The binder covers an exposed strand, the helix beside it and nearby loops on its target, an Asp23/Gls24 family envelope stress response protein from Streptosporangiaceae. No binder here has been made or tested: structures and binding effects alike are predictions.

Target sequence: MPAKTPAHEIADRVRQCPDVEGLSGGPFGVVATYLPGETVPGVAIRDDEVEISIVAKAGRPLPEIAGEVREAIKELTGGRAVNIHIGGLK

Starting binder: MDKLLSVKFILEDGIVGVKFTFEAEDGEEENLILSGAPVTEENVKVLLLLLDNLEDWVNDKEVSEEVKKAFKDAQKKAEKIYKELQ

The predicted pose of the binder on its target:
């Protein structure tokens, strides 16, 4: 089996967060990782940051949901800042 | 709980949003961006809903009055844009 890419591993961790409804591409689809034959929406790994874009579930304060996402992926970010976008609420 | 340092309204390049900056326990700054992009009536309505969701959180005793005012100002700016799109 090929090893998971960093983008896939991050996306899997974010999807496991209980208050995340899903990943989304953000404004104009710019938060995404493009791979051969597929796209990982909602995850962009840049030189100095990781951007995560989600639709959150209603019920908990959004800053707490963002904090849990950061914690879930922190060992995968290579010390990059993690910036969370929320563009929907379900 | 991380400390909320600032709230900044964003309207640039067809994107509307509000950026919340926190100081984490390790002293690093972390951002949460609520985005209503592209700027359309529907997306700005979602942004207003997201802002309403945070209102009680921002009114916490530990949030400074300067930051509370910045939040209210950002809400007013988003509301103005929504009214202009109707």
């Amino acid at each position: 089996m090929p090893a998971k890419t960093p983008a896939h591993e991050i996306a899997d961790r974010v999807r496991q967060c209980p208050d995340v409804e899903g990943l989304s591409g953000g404004p104009f689809g710019v938060v995404a990782t493009y791979l051969p034959g597929e796209t990982v929406p909602g995850v962009a790994i840049r030189d100095d940051e990781v951007e995560i874009s989600i639709v959150a579930k209603a019920g908990r304060p959004l800053p707490e949901i963002a904090g849990e996402v950061r914690e879930a992926i922190k060992e995968l970010t290579g010390g990059r800042a993690v910036n969370i976008h929320i563009g929907g609420l379900k | 709980m991380d400390k909320l340092l600032s709230v900044k309204f964003i309207l640039e390049d067809g994107i509307v949003g509000v950026k919340f900056t926190f100081e984490a326990e390790d002293g690093e700054e972390e951002n949460l961006i609520l985005s209503g992009a592209p700027v359309t009536e529907e997306n700005v309505k979602v942004l207003l809903l997201l802002l309403d969701n945070l209102e009680d959180w921002v009114n916490d005793k530990e949030v400074s009055e300067e930051v509370k005012k910045a939040f209210k100002d950002a809400q007013k700016k988003a509301e103005k844009i929504y009214k202009e799109l109707q």

The binder's third strand pairs with the target strand around Ile84 to Ile86, and its first helix lies against target Leu62 and Pro63. Each mutant is compared with the parent sequence, the best design so far. Substituted residues always belong to the binder, and the residues they touch belong to the target.

## Mutant 1

The substitutions are Ile15 to Asn, Phe22 to Tyr and Leu49 to Glu. Ile15 rests on target Pro27 and Phe28, Phe22 rests on Pro63, and Leu49 grazes Leu89. Together they seem not to matter for predicted binding, so the parent sequence stays. Asn15 keeps only Phe28, while Tyr22 trades Pro63 for a hydrogen bond to Arg70. Gains and losses may cancel.

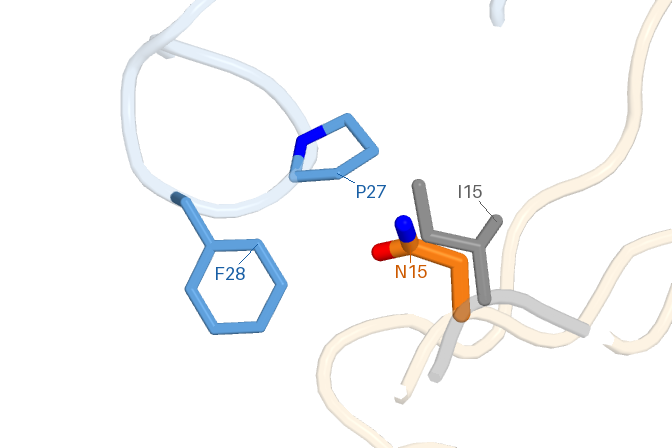
Ile15 to Asn beside target Pro27 and Phe28, with the old side chain gray, the new one orange and target residues blue. Throughout, dashed lines are the polar contacts of just the one model drawn; the text follows the consensus of the predictions, so the two can differ.

## Mutant 2

Asp13 to Gly and Val46 to Leu alter light contacts with target Phe28 and Gly87–Gly88, respectively, while Phe22 to Trp enlarges the ring on Pro63. According to the prediction, the binder becomes worse at holding the target. Trp22 keeps Pro63 and Leu46 settles on Gly88, but binder Asn31 loses some contact with target Asn83. The cause is unclear.

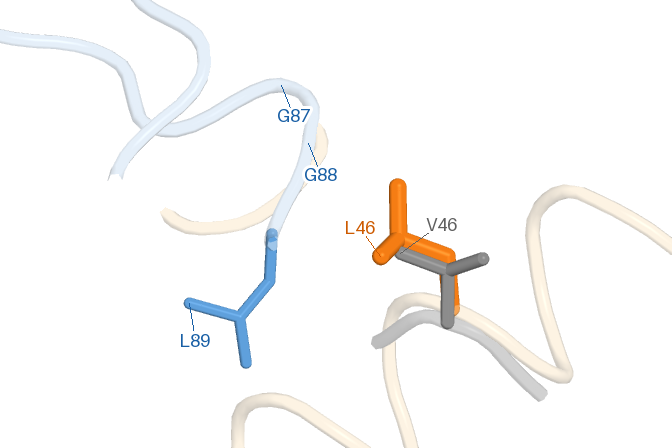
Val46 to Leu near target Gly87, Gly88 and Leu89.

## Mutant 3

Asp13 to Glu and Phe22 to Leu accompany Leu50 to Ile. Leu50, on the binder's helix, lies against target Leu62, Ile86, Gly87 and Leu89. The mutant shows a large predicted affinity loss. Ile50 retains only Ile86, perhaps because branching close to the backbone shortens its reach.

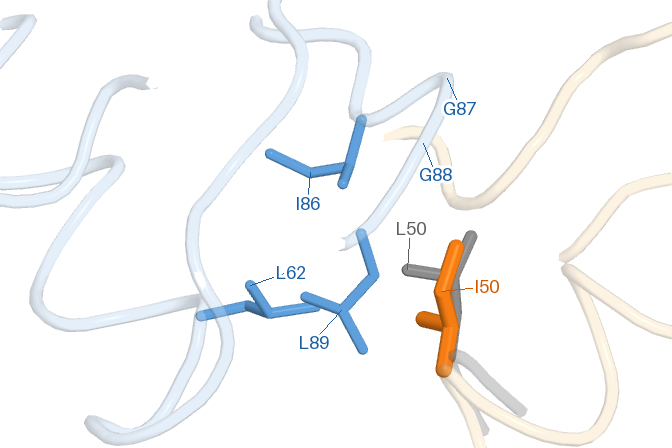
Leu50 to Ile among target Leu62 and Ile86 through Leu89.

## Mutant 4

Leu50 to Phe puts a ring in the same hydrophobic patch, alongside Asp13 to Glu and Leu49 to Ser at its fringes. The set seems to hurt predicted binding. Phe50 gains target Gly88 but gives up Ile86, and neither Glu13 nor Ser49 holds a contact. A rigid ring may fit this patch poorly.

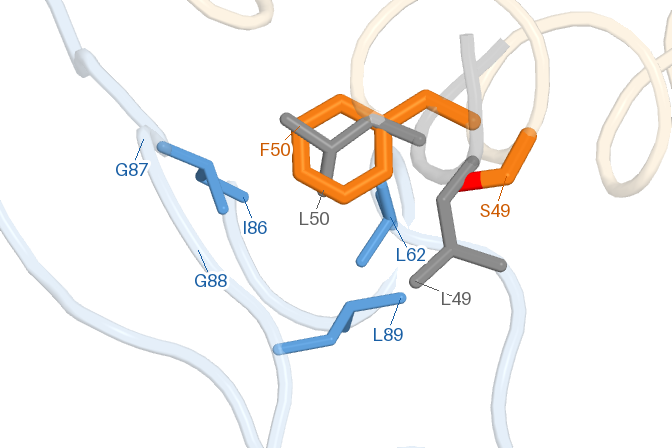
Leu50 to Phe and Leu49 to Ser near target Leu62 and Ile86 through Leu89.

## Mutant 5

This mutant combines Asn31 to Trp, Leu32 to Phe and Leu50 to Glu. Asn31 hydrogen-bonds to target Arg70, Asn83 and Ile84, while Leu32, like Leu50, contacts Leu62 and Ile86. The binder is predicted to hold the target far worse. No reliable bound structure emerges, so new contacts cannot be read. Placing a charge in the hydrophobic patch is one plausible cause.

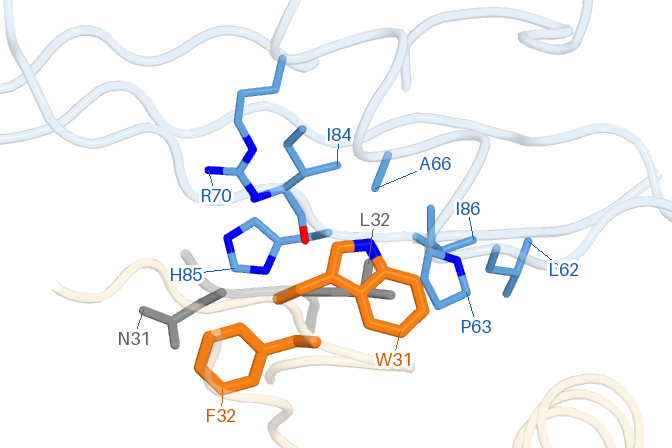
Asn31 to Trp and Leu32 to Phe near target Leu62, Pro63, Arg70 and Ile84 through Ile86.

## Mutant 6

Here the substitutions are Gly14 to Ala, Asn31 to Asp and Asn53 to His. Gly14 brushes target Phe28, Asn31 engages Asn83, and Asn53 leans on Leu62. Predicted affinity falls. His53 adds a hydrogen bond to the Arg60 backbone, but Asp31 loses Asn83, possibly because a carboxylate cannot donate hydrogen bonds as an amide can.

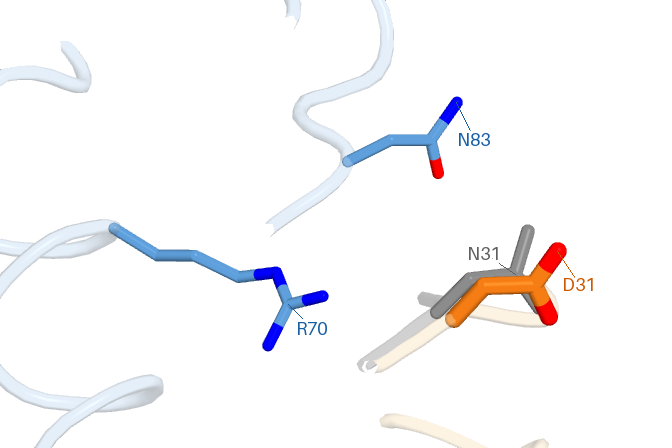
Asn31 to Asp beside target Arg70 and Asn83.

## Mutant 7

Ile33 to Tyr changes a strand residue lying on target His85, while Leu34 to Thr and Asn53 to Tyr change neighbors of Leu62. The combination seems to hurt predicted binding badly. All the new residues make hydrogen bonds, including Tyr33 to target Glu51, but Thr34 leaves Leu62 and binder Phe22 leaves Pro63. The polar gains may not repay the lost packing.

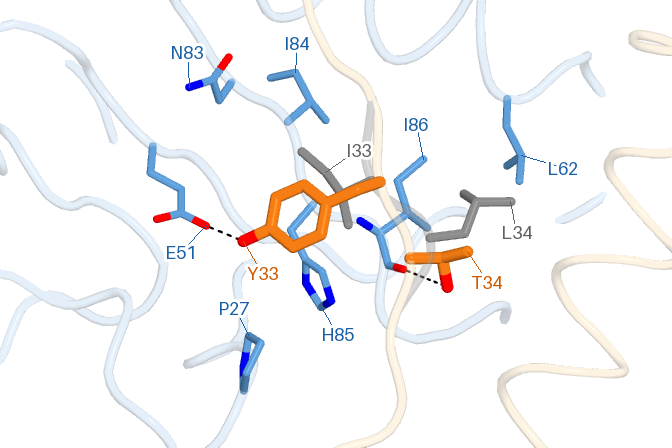
Ile33 to Tyr and Leu34 to Thr near target Glu51, Leu62, His85 and Ile86.

## Mutant 8

The substitutions are Glu30 to Trp, Ser35 to Asp and Ala37 to Gln. Glu30 forms a salt bridge with target Arg70, Ser35 pairs with the Ile86 backbone, and Ala37 touches Pro27. According to the prediction, the binder becomes far better at holding the target, and this mutant is the new parent sequence.

Trp30 spreads over target Ala66, Gly67, Arg70 and Ile84; glycine's lack of a side chain probably makes room for the broad ring. Asp35 adds a hydrogen bond to His85, and binder Asp26 now forms salt bridges with Arg70 and Lys74. The design thus seems to gain buried surface while keeping charge pairing, though no single substitution can be credited.

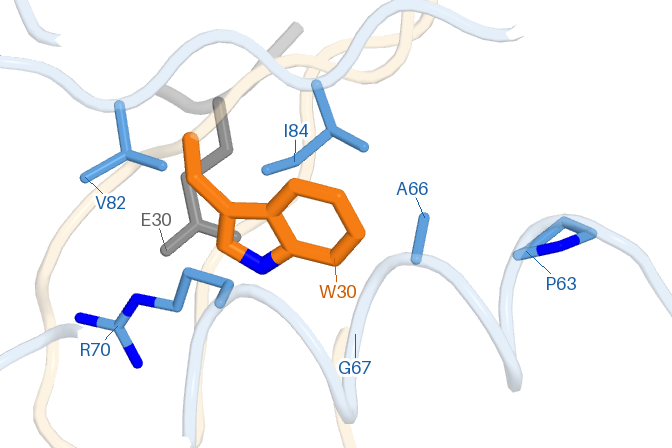
Glu30 to Trp beside target Ala66, Gly67, Arg70 and Ile84.

## Mutant 9

Phe22 to His replaces the ring on target Pro63. Leu34 to Thr and Gln37 to Tyr alter residues that only skim Leu62 and Pro27, respectively. The result is a predicted affinity loss. Tyr37 settles on Pro27, Phe28 and Val30, but His22 scarcely reaches Pro63 and binder Asp35 loses its backbone bond to Ile86. Extra loop contact may not offset weaker strand pairing.

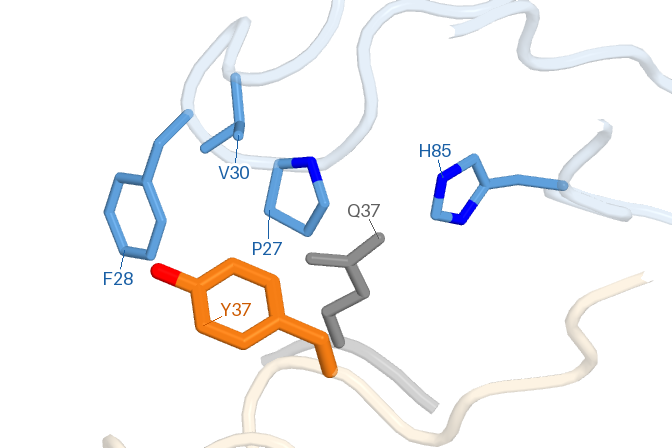
Gln37 to Tyr near target Pro27, Phe28, Val30 and His85.

## Mutant 10

Gly36 to Asn, Leu50 to Met and Trp57 to Tyr come together. Gly36 has no stable partner, Leu50 now touches target Leu62, Gly87 and Leu89, and Trp57 covers Pro61 and Pro63. They seem to help predicted binding, and all pass into the parent sequence. Met50 adds Ile86 and Gly88, Asn36 grazes Gly87, and Tyr57 keeps Pro63. Flexible, unbranched methionine may follow this surface more closely, though its effect is not isolated.

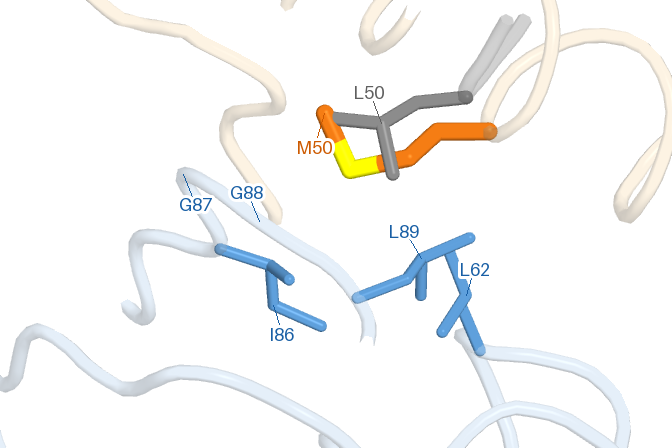
Leu50 to Met among target Leu62 and Ile86 through Leu89.

## Mutant 11

The substitutions are Leu32 to Phe, Ile33 to Val and Asn53 to Gln. In this parent sequence, Leu32 contacts target Pro63 and Ile86, Ile33 covers Asn83 and His85, and Asn53 hydrogen-bonds to the backbone of Arg60 and Leu62. The binder is predicted to hold the target less well. Phe32 broadens its contacts, but Val33 loses Asn83 and Gln53 finds no lasting partner, suggesting that the amide's reach matters.

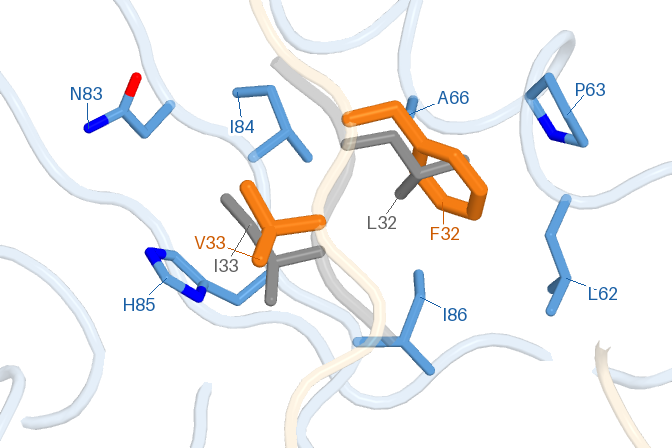
Leu32 to Phe and Ile33 to Val near target Leu62, Pro63, Ala66 and Asn83 through Ile86.

## Mutant 12

Ile33 to Phe, over target His85, joins Val46 to Thr, near Gly87, and Asn53 to Trp, at the Arg60 loop. Computed affinity drops. Phe33 preserves the old contacts, but Trp53 exchanges its backbone partners for packing on Ala58 and Leu89, and binder Met50 leaves Gly87 and Gly88. The bulky ring may unsettle this corner.

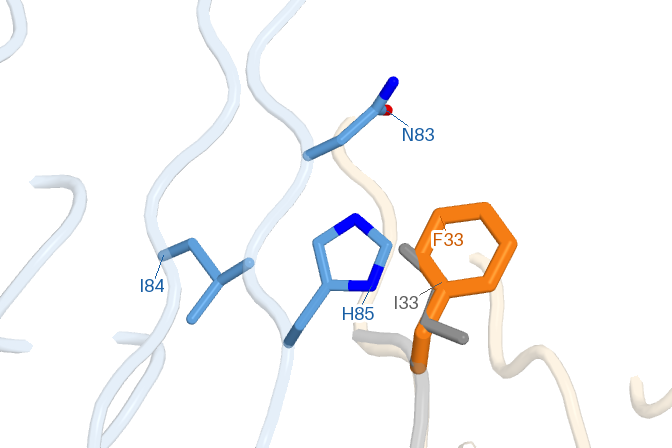
Ile33 to Phe beside target Asn83, Ile84 and His85.

## Mutant 13

Gly14 to Ile, near target Phe28, accompanies Leu32 to Gly and Leu54 to Gln. Both leucines press on Pro63, with Leu32 also on Ile86 and Leu54 on Leu62. The set seems very harmful to predicted binding. Gln54 hydrogen-bonds to the Leu62 backbone, but both positions lose Pro63. Glycine probably leaves a cavity and weakens the strand.

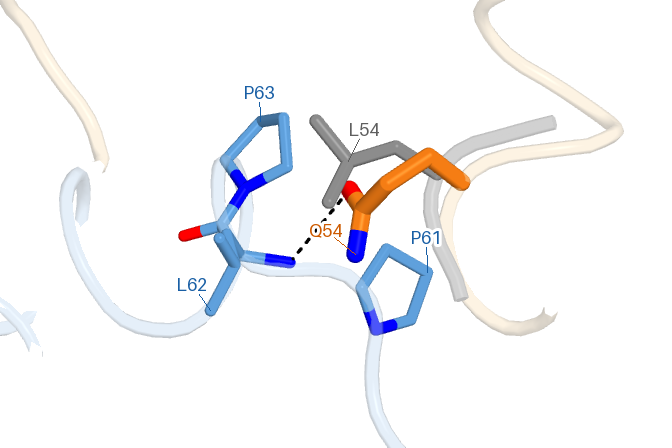
Leu54 to Gln beside target Pro61, Leu62 and Pro63.

## Mutant 14

Ile33 to Ala and Leu34 to Ala trim side chains near target His85 and Ile86, while Asn53 to Arg replaces the amide bonded to Arg60 and Leu62. The prediction makes the binder far worse at holding the target. Arg53 bonds to the backbone of Lys57 and Arg60, but Ala33 keeps only its backbone pairing. Lost side-chain support along the strand is a likely cost.

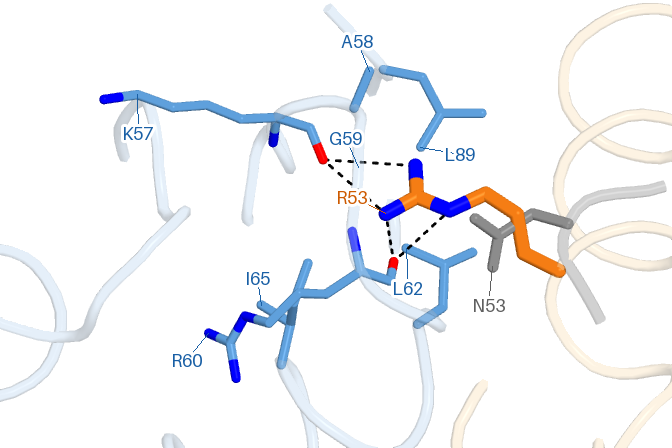
Asn53 to Arg near target Lys57 through Arg60 and Leu62.

## Mutant 15

The substitutions are Gly14 to Leu, Ala24 to Tyr and Trp30 to Gln. Gly14 and Ala24 lightly touch target Phe28 and Arg70, respectively, while Trp30 spans helix and strand. Predicted affinity declines. Tyr24 lies on Arg70 and Gln30 bonds to the Val82 backbone, but Ala66 and Gly67 lose the ring, and binder Asp26 loses Lys74. Either loss could contribute.

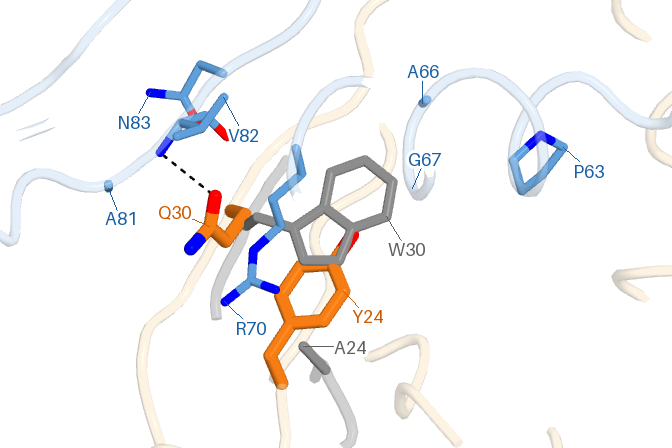
Trp30 to Gln and Ala24 to Tyr near target Ala66, Gly67, Arg70 and Val82.

## Mutant 16

Trp30 to His shrinks the ring over target Ala66 and Gly67. It comes with Gln37 to Leu, which replaces a residue now resting on Pro27 and Phe28, and Tyr57 to His, on Pro63. These seem to hurt predicted binding severely. His57 keeps Pro63, but Leu37 disengages and His30 reaches only Arg70 and Val82, probably too small to fill tryptophan's place.

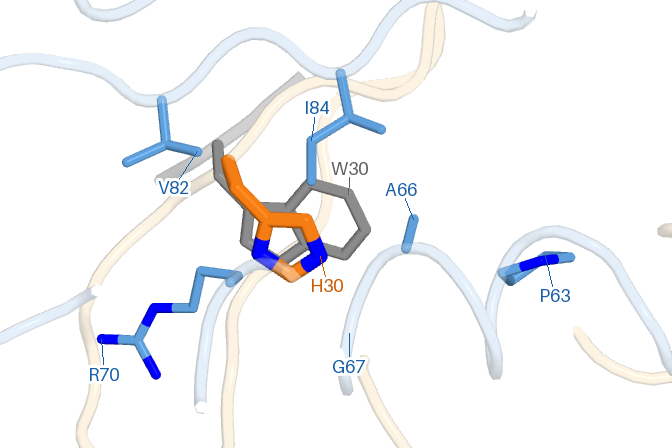
Trp30 to His near target Ala66, Gly67, Arg70, Val82 and Ile84.

## Mutant 17

Ala24 to Met and Leu34 to Tyr enlarge residues that graze target Arg70 and Ile86, respectively. Met50 to Phe replaces the chain covering Leu62 and Ile86 through Leu89. The binder's predicted hold becomes much weaker. Phe50 keeps only Leu62 and Ile86, again suggesting a poor fit. Met24 lies on Arg70, possibly displacing binder Asp26, which loses its salt bridges.

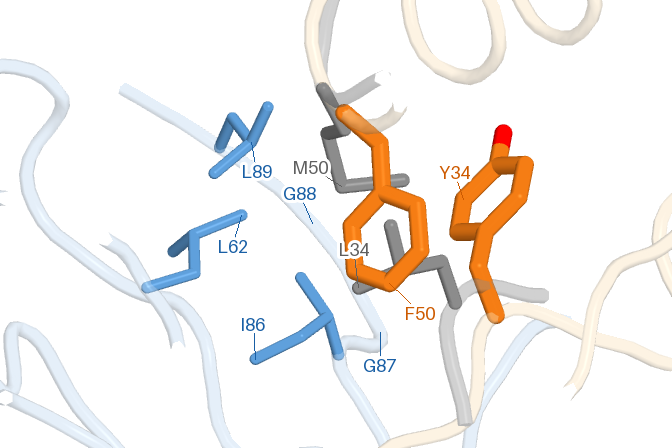
Met50 to Phe and Leu34 to Tyr near target Leu62 and Ile86 through Leu89.

## Mutant 18

Trp30 to Tyr, Ile33 to Thr and Met50 to Leu change the residues over target Gly67, His85 and Gly87, respectively. The mutant shows a predicted affinity loss. Tyr30 misses Ala66 and Ile84, Thr33 no longer covers Asn83, and Leu50 lacks Ile86 and Gly88. Small packing losses probably add up.

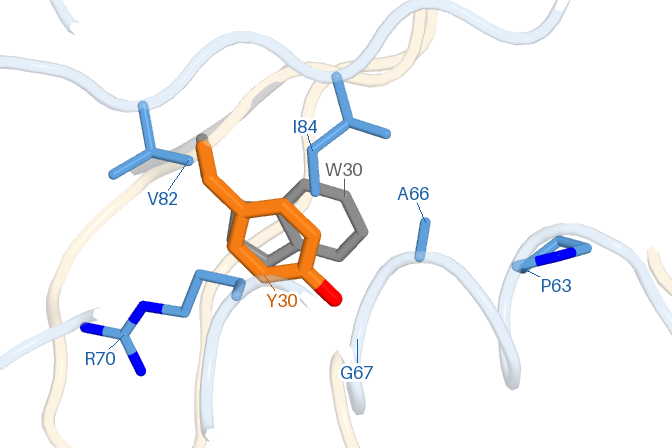
Trp30 to Tyr near target Ala66, Gly67, Arg70, Val82 and Ile84.

## The resulting design

The best design overall is mutant 10, which carries Trp30, Asp35, Asn36, Gln37, Met50 and Tyr57. It is predicted to bind far better than the starting binder, with a confidently modelled interface.

Final binder: MDKLLSVKFILEDGIVGVKFTFEAEDGEEWNLILDNQPVTEENVKVLLLMLDNLEDYVNDKEVSEEVKKAFKDAQKKAEKIYKELQ

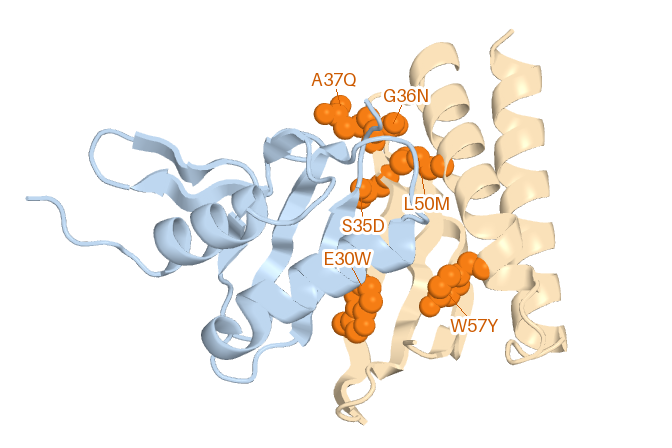
The whole final complex, with the target pale blue, the binder pale orange and side chains that differ from the start shown as orange spheres.

## What this target wants

The predictions favor a binder strand paired with target Val82 to Ile86, with Asn31 bonding to Asn83, Ile33 covering His85 and Asp35 bonding to it. They favor a broad tryptophan at binder position 30, over target Ala66 and Gly67, and a flexible methionine at 50, across Leu62 and Ile86 through Leu89. Binder Phe22, Leu32, Leu54 and Tyr57 supply nonpolar cover for target Pro63. At the edges, the favored design has a short amide at 53 for the Arg60–Leu62 backbone, Ile15 and Gln37 against target Pro27 and Phe28, and acidic Asp26 and Glu28 facing the basic patch of Arg70 and Lys74.

The predictions disfavor smaller residues at binder position 30, a ring, charge or early branch at 50, longer or bulkier residues at 53, and trimming the hydrophobic side chains at 32 to 34. Because substitutions always come in groups, these preferences are inferences, but new hydrogen bonds repeatedly fail to rescue mutants that give up hydrophobic packing.